Q: What surface does this nanobody cover on its target, a DUF5615 domain-containing protein from a Flavobacteriales bacterium?

Target: MKFLIDENLSDKLAAHLDADHPGTQHVKHLRLAAQPDAQLWELARQDGFVILTQDDDFVELSALHGAPPKVVHLAMGNHTTPEWLGIIRANAPAIASFAADPDARLLVLR

Starting nanobody, numbered sequentially: QVQLVESGGGVVQPGRSLRLSCAASGSISSIEIMGWYRQAPGKQRELVASINLENGRTNYADSVKGRFTISRDNSKNTMYLQMNSLKPEDTAVYYCYAISLGELYRDGDGDGFYWGQGTQVTVSS

The predicted pose of the binder on its target:
């Protein structure tokens, strides 16, 4: 699986996650920063991204449209890039199971 | 289980206002987000407005910013959508929705996403 990382998170996180998840991108590197969430949603659907976000807007889009794309929502406080990387790696089994589940659409990490 | 009941729809002329209400009942203590989406004939469903019940943050579709205001009454578990300066393009069925706190959401039953039956808003000259 590959992530599309929302503008609220560092592009440094995307670079580190790309090692474990080849094809991972940050929205600014696709020139989608400041674009409407609907455009990011459609790109993630078409190109097979899992959205990684702190933003409630993608939770709401998941509720409305379902998967694809799948959404991983980071429902915790602000963290540094090394802290986020540690959190994602600690949850890697749950994220992998989620990504492989054909019926799953949203995973909330708290 | 959560039940959502919408009211306040109707037929109005362009430039007029309507106020939609959404009353929530049932197992409502776990609801984290409430909002509205709409669907016009032949169009995809569109998120209109939402409010995060924990921190009060609101979000609006660009098409309604400055015209629509979402609010809530905590004592009545009721959410409102004030719709001002209505345009023919706002004609749609408006649905209230709620999202309860959870960790894993799957397609099918038992998922923590709830929505009502909808209320028709028609803006016509």
């Amino acid at each position: 699986m590959k992530f599309l990382i929302d503008e609220n998170l560092s592009d440094k996180l995307a670079a580190h996650l790309d090692a474990d998840h080849p094809g991972t991108q940050h929205v600014k590197h696709l020139r989608l920063a400041a674009q409407p969430d609907a455009q990011l949603w459609e790109l993630a659907r078409q190109d097979g991204f899992v959205i990684l976000t702190q933003d409630d807007d993608f939770v709401e889009l998941s509720a409305l449209h379902g998967a694809p794309p799948k959404v991983v929502h980071l429902a915790m406080g602000n963290h540094t890039t090394p802290e986020w990387l540690g959190i994602i790696r600690a949850n890697a089994p749950a994220i992998a199971s989620f990504a492989a589940d054909p019926d799953a659409r949203l995973l909330v990490l708290r | 289980q959560v039940q959502l009941v919408e009211s306040g729809g109707g037929v109005v002329q362009p430039g007029r206002s309507l106020r939609l209400s959404c009353a929530a009942s049932g197992s409502i203590s776990s609801i984290e987000i409430m909002g509205w989406y709409r669907q016009a004939p032949g169009k995809q469903r569109e998120l209109v407005a939402s409010i995060n019940l924990e921190n009060g943050r609101t979000n609006y579709a660009d098409s309604v910013k400055g015209r629509f205001t979402i609010s809530r009454d905590n004592s009545k578990n009721t959410m409102y959508l004030q719709m001002n300066s209505l345009k023919p393009e706002d004609t749609a069925v408006y649905y209230c929705y709620a999202i309860s706190l959870g960790e894993l959401y799957r397609d099918g039953d038992g998922d923590g996403f709830y929505w009502g039956q909808g209320t028709q808003v028609t803006v016509s000259s």

A: Its CDR1, CDR2 and framework cover an acidic helical stretch of the target, from Asp56 to Leu64. CDR3 also runs along the target's strand from Arg105 to Val108. All structures and outcomes here come from computation, not experiment.

Q: How do leucine in place of Glu103 and alanine in place of Tyr105, both in the binder's CDR3, affect recognition?

A: Predicted recognition suffers greatly, and no reliable pose emerges. Both residues made backbone hydrogen bonds to the target strand. Alanine also removes the ring that lay against target Leu106 and Val108, a plausible cost.

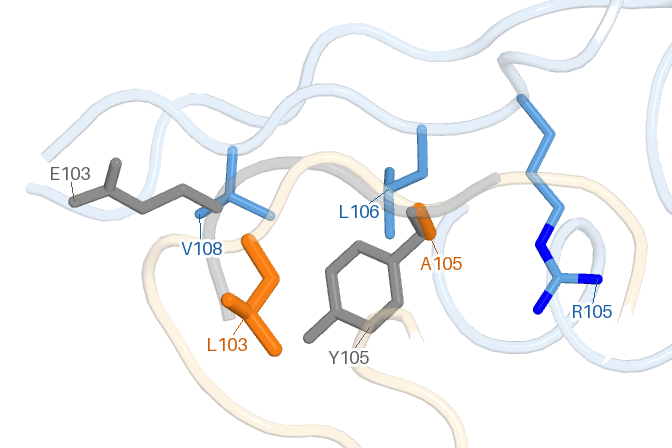
Binder Ala105 and Leu103 near target Arg105, Leu106 and Val108, with old side chains gray, new ones orange and target residues blue. Each close-up shows one of several predicted models, with close polar atoms joined by dashes; the discussion ignores those that don't recur across predictions.

Q: Which way does affinity move with threonine in place of CDR2's Ser50 and tyrosine in place of CDR3's Phe113?

A: Sharply downward in the prediction, with the placement uncertain. Ser50 hydrogen-bonded to target Glu60, while Phe113 rested on target Ala63, Arg105 and Leu106. Either site may lack room for an extra group.

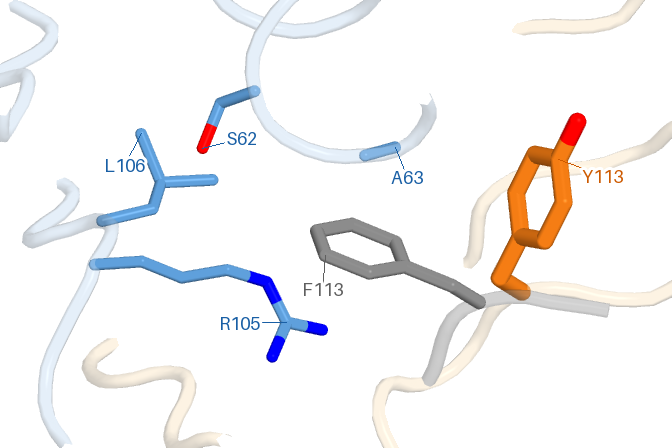
Tyrosine at binder 113, near target Ala63, Arg105 and Leu106.

Q: Isoleucine in place of CDR2's Glu54, phenylalanine in place of Tyr105 and glutamate in place of Asp107 would impair recognition. True?

A: Not true; predicted recognition improves, making this the incumbent, the best design so far. Phe105 keeps the backbone bonds to the strand. Glu107 keeps the salt bridge to target Arg105 and adds packing on target Asp103, perhaps through its longer reach. Position 54 makes no stable contact either way, and no mutation can take sole credit.

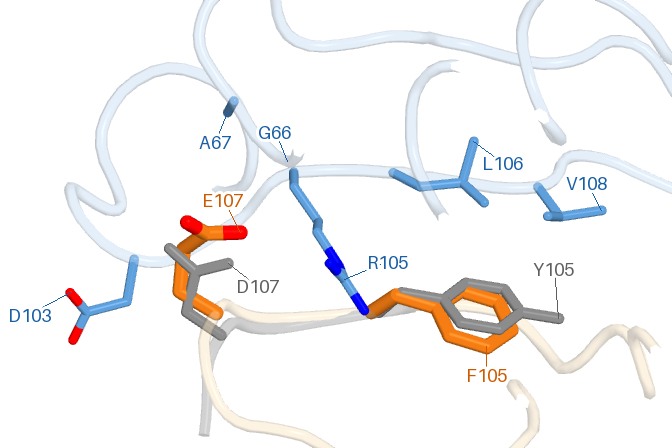
Binder Phe105 and Glu107, near target Asp103, Arg105 and Leu106.

Q: What is the effect of phenylalanine in place of CDR2's Arg57, leucine in place of Gly102 and phenylalanine in place of Leu104?

A: Predicted recognition falls far below the incumbent's, without a dependable pose. The first two positions had little or no contact. Leu104 sat against target Phe98, where a ring may fit poorly.

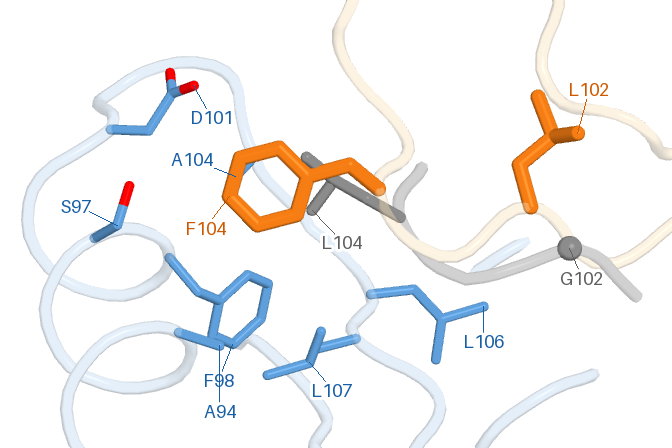
Binder Phe104 and Leu102, near target Phe98 and Leu107.

Q: Where does affinity go with valine in place of Glu103 and aspartate in place of Glu107?

A: Essentially nowhere, by prediction, so the incumbent stays. Both backbone bonds survive, to target Val108 and Asp103 respectively. The shorter Asp107 loses its packing and its salt bridge to target Arg105, and the contacts do not explain why the pair costs nothing evident.

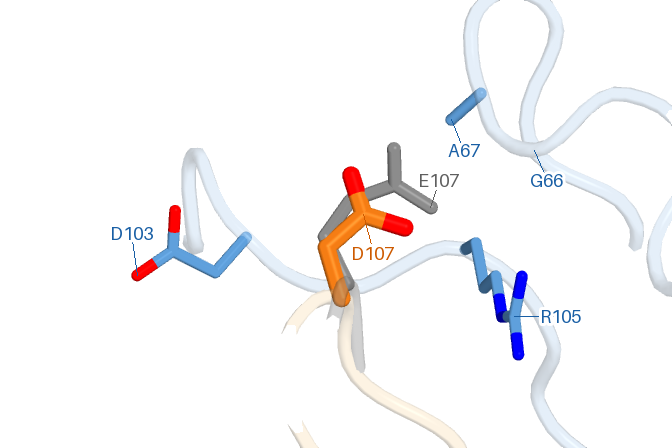
Aspartate at binder 107, near target Asp103 and Arg105.

Q: Lysine in place of CDR2's Asn52 and tryptophan in place of CDR3's Arg106 would impair recognition. True?

A: True, and severely in the model, which finds no convincing pose. Asn52 hydrogen-bonded to target Asp56. Arg106 formed salt bridges with target Asp101 and Asp103, which neutral tryptophan cannot do.

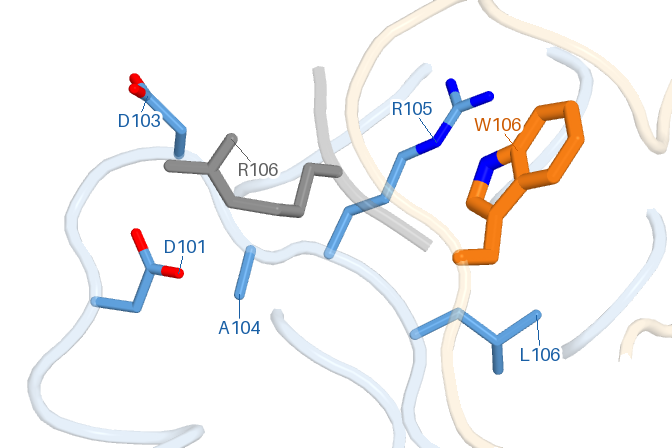
Tryptophan at binder 106, overlaid on the earlier pose near target Asp101 and Asp103.

Q: How does recognition respond to arginine in place of Ser50, aspartate in place of CDR2's Asn59 and leucine in place of Phe113?

A: It is predicted to suffer. Arg50 gains salt bridges to target Asp57 and Glu60, but Asp59 loses the hydrogen bond to that same Asp57, perhaps repelled by it. Leu113 retains only target Ala63, and framework Arg45 lets go of target Leu64.

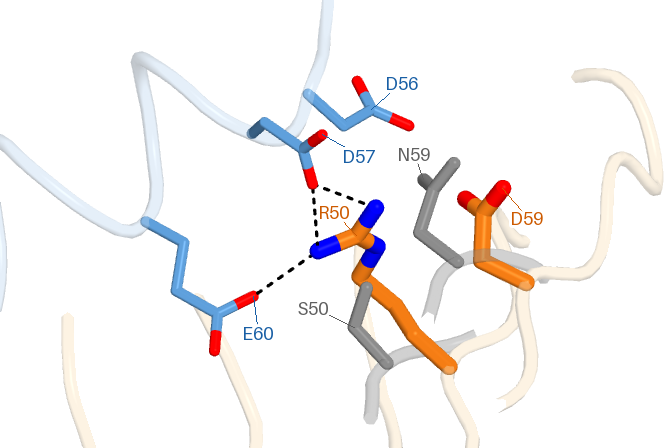
Binder Arg50 and Asp59, near target Asp57 and Glu60.

Q: Which way does affinity move with histidine in place of Tyr97 and isoleucine in place of Arg106, both in CDR3?

A: Steeply downward in the prediction, with no trustworthy pose. Tyr97 lay against target Glu60 and hydrogen-bonded to it, which the shorter histidine may not manage. Isoleucine has no charge to offer target Asp101 and Asp103.

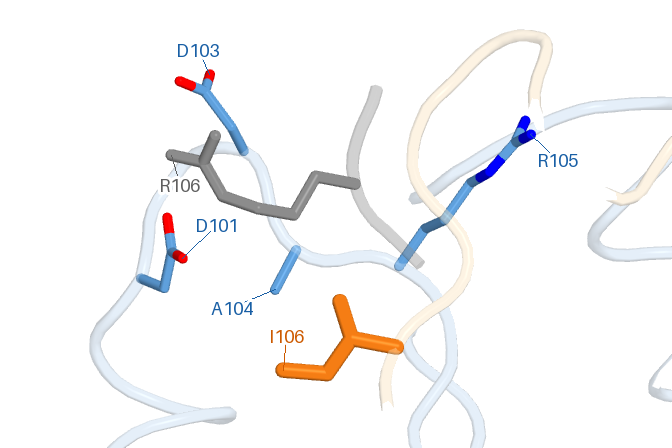
Isoleucine at binder 106, overlaid on the earlier pose near target Asp101 and Asp103.

Q: Isoleucine in place of Gly102 and proline in place of Glu103 would impair recognition. True?

A: Not true; predicted recognition improves greatly, and this becomes the incumbent. Position 102 still only grazes target Val108, and Pro103 keeps the backbone bond to it. Binder Phe105 gains packing on target Val108, and Phe113 on target Leu106. Both mutations restrict the backbone, so they may hold CDR3 in a shape that suits the strand.

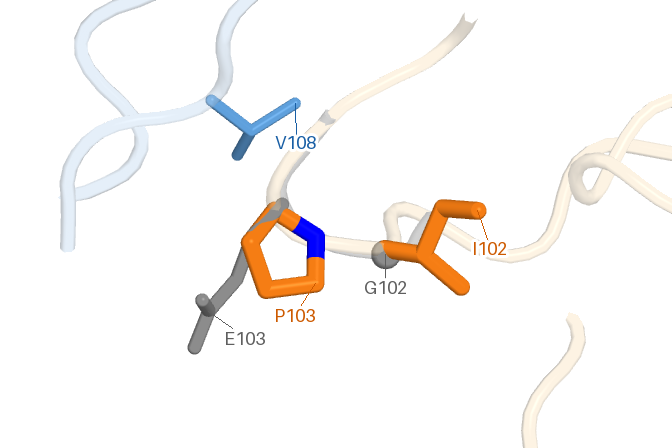
Binder Pro103 and Ile102, near target Val108.

Q: What do tyrosine in place of CDR1's Glu32 and tyrosine in place of Asn59 do to recognition?

A: It suffers heavily in the prediction. Tyr32 reaches target His73 but gives up the salt bridge to target Arg110. Tyr59 leans on target Asp57 without the former hydrogen bond. The added packing seems a poor trade for those polar pairings.

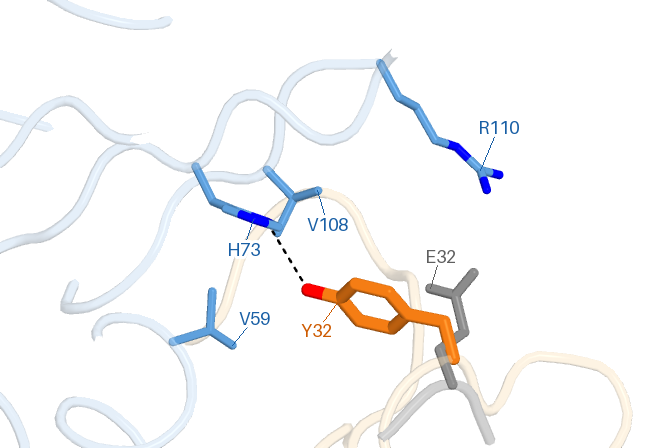
Tyrosine at binder 32, near target His73 and Arg110.

Q: Where does affinity go with histidine in place of CDR3's Ile99 and asparagine in place of Pro103?

A: Far downward, by prediction, and the pose is unresolved. Ile99 lay on target Val59 and Glu60, where a polar ring may sit badly. Asparagine also removes proline's restraint beside target Val108.

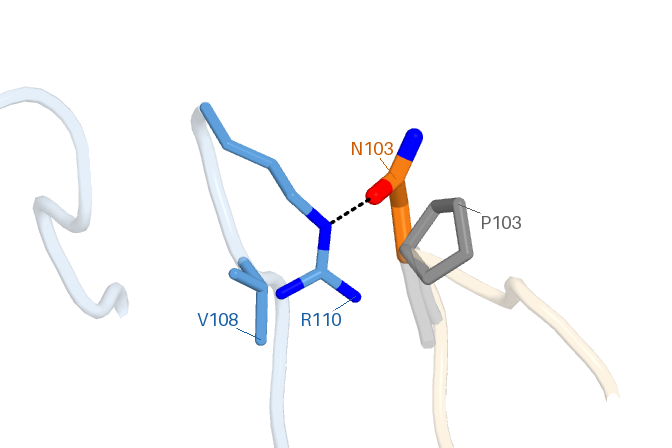
Asparagine at binder 103, near target Val108 and Arg110.

Q: Lysine in place of CDR1's Ile33 and histidine in place of Arg57 would impair recognition. True?

A: True, as predicted here. Lys33 keeps isoleucine's packing and adds salt bridges to target Asp56, Asp57 and Glu60, while position 57 still has no lasting contact. The contacts leave the decline unexplained, though partly burying a charge can be costly.

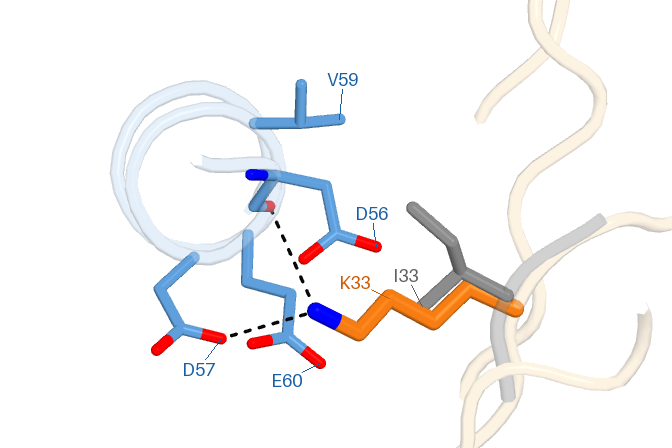
Lysine at binder 33, near target Asp56, Asp57 and Glu60.

Q: How is recognition affected by isoleucine in place of Pro103, tyrosine in place of Phe105 and aspartate in place of Glu107?

A: Predicted recognition drops steeply, with no credible pose. All three positions made backbone bonds to the target, and Glu107 also reached the backbone of target Ala67. Tyr105 and Asp107 were both present in the starting complex, so suspicion leans toward position 103, without proof.

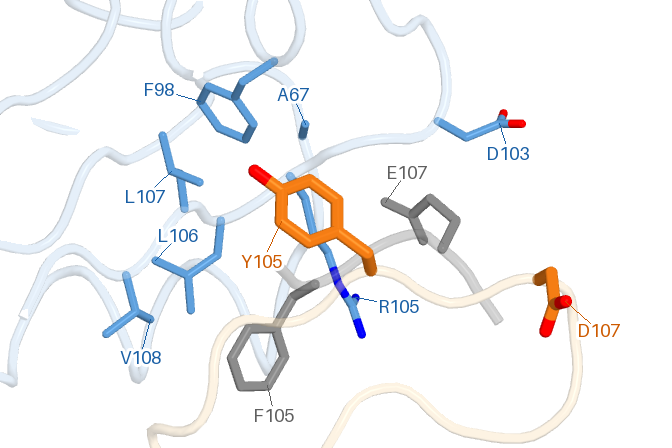
Binder Tyr105 and Asp107, overlaid on the earlier pose near target Ala67, Arg105 and Leu106.

Q: Which way does affinity move with valine in place of Arg57, phenylalanine in place of Pro103 and leucine in place of Phe105?

A: A long way down in the model, which cannot place the binder reliably. Arg57 had no stable contact, so the likelier causes are losing proline's rigidity and the ring covering target Leu106 and Val108.

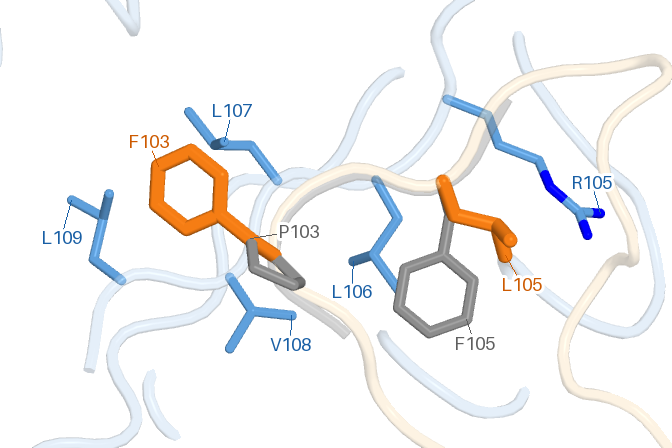
Binder Leu105 and Phe103, near target Leu106 and Val108.

Q: Aspartate in place of Glu32, glycine in place of Pro103 and arginine in place of CDR3's Asp111 would impair recognition. True?

A: True, the prediction is weaker. Yet Asp32 keeps the salt bridge to target Arg110, Gly103 keeps the bond to target Val108, and position 111 has no persistent contact before or after. Glycine's flexibility is one possible reason.

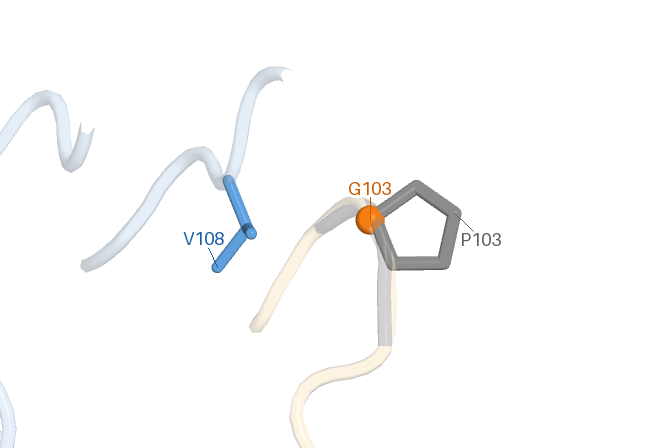
Glycine at binder 103, near target Val108.

Q: What happens to recognition with arginine in place of Asn52, histidine in place of Asn59 and tyrosine in place of Ile102?

A: It is predicted to suffer badly, and no firm pose appears. The asparagines hydrogen-bonded to target Asp56 and Asp57, while Ile102 only brushed target Val108. Larger side chains may spoil those short-range bonds.

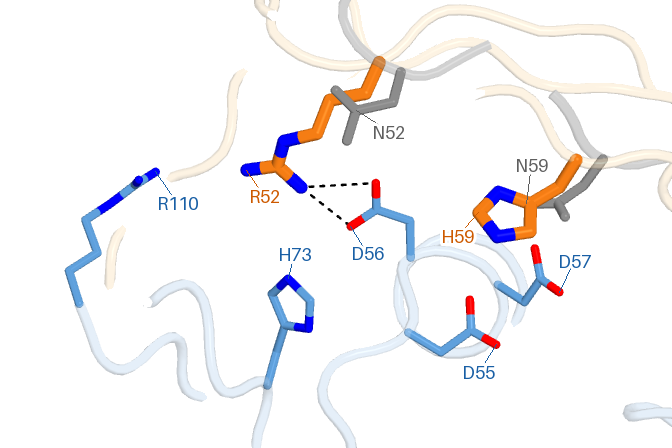
Binder Arg52 and His59, near target Asp56 and Asp57.

Q: Where does affinity go with valine in place of Arg106 and threonine in place of Glu107?

A: Sharply downward, by prediction. Their salt bridges vanish, and CDR3 appears to slip by one residue. Binder Val106 takes over Phe105's strand pairing, while Leu104 replaces Pro103 opposite target Val108. The two charges may help keep the loop in register.

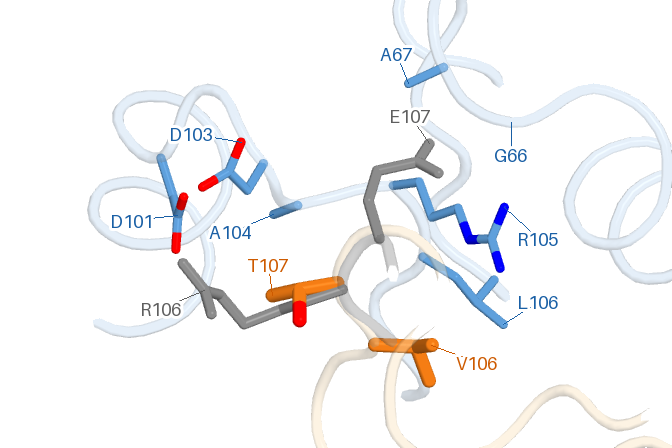
Binder Val106 and Thr107, near target Asp101, Asp103 and Arg105.

Q: Leucine in place of Ile33, glutamate in place of CDR3's Leu101 and tyrosine in place of Phe105 would impair recognition. True?

A: True in the prediction. Leu33 shifts its packing from target Glu60 to Val59, and Glu101 swaps a backbone hydrogen bond with target Arg110 for a salt bridge. Tyr105 keeps phenylalanine's contacts, so the other two are likelier causes.

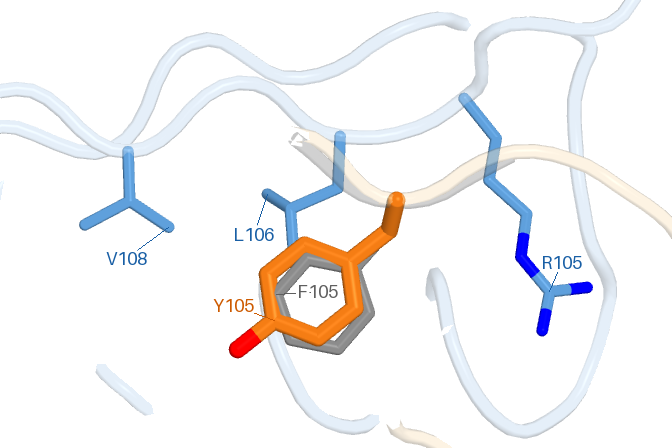
Tyrosine at binder 105, near target Arg105, Leu106 and Val108.

Q: How does recognition fare with threonine in place of Ser50 and aspartate in place of Tyr97?

A: Far worse, in the prediction. Both positions lose target Glu60, which Asp97 may repel. The binder shifts, pulling framework Leu47 off target Leu61 and Leu64 and breaking Asn59's hydrogen bond.

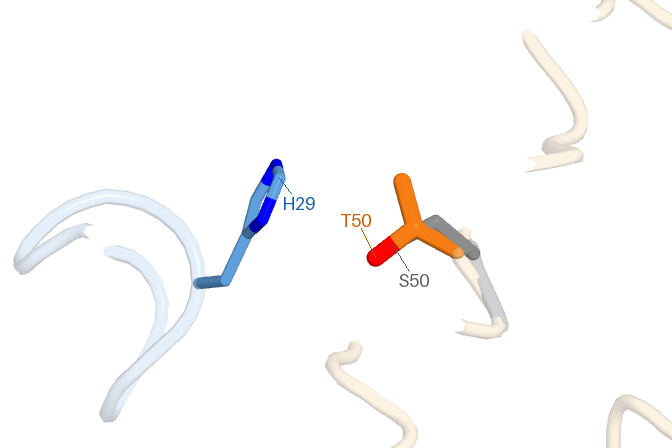
Threonine at binder 50, with the old binder overlaid on the new pose and target His29 drawn.

Q: Which design comes out best?

A: The one carrying Ile54, Ile102, Pro103, Phe105 and Glu107. It is predicted to bind far better than the start, with moderate confidence in its interface.

Final sequence: QVQLVESGGGVVQPGRSLRLSCAASGSISSIEIMGWYRQAPGKQRELVASINLINGRTNYADSVKGRFTISRDNSKNTMYLQMNSLKPEDTAVYYCYAISLIPLFREGDGDGFYWGQGTQVTVSS

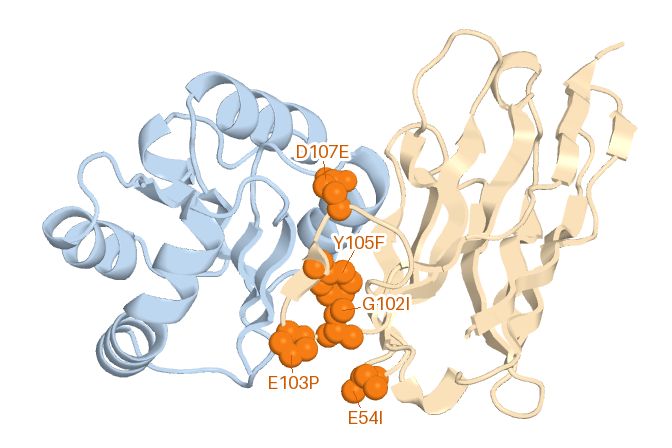
The final complex, with the target pale blue, the binder pale orange and changed side chains as orange spheres.

Q: What does this target want from a binder?

A: The predictions favor a CDR3 paired backbone to backbone with the target strand. That means binder Ile102 and Pro103 together, probably for stiffness, Leu104 against target Phe98, and an aromatic ring at 105. They also favor Arg106 facing target Asp101 and Asp103, an acid at 107 near target Arg105, and Glu32 opposite target Arg110.

On the helix, they favor small, neutral hydrogen-bonders at binder Ser50, Asn52 and Asn59, with packing from Ile33, Leu47, Tyr97, Ile99 and Phe113. They disfavor enlarging those polar residues, removing the charge at 106 or giving up the proline, and extra salt bridges are no guarantee of a gain. Because every trial combines mutations, these single-position preferences remain inferences.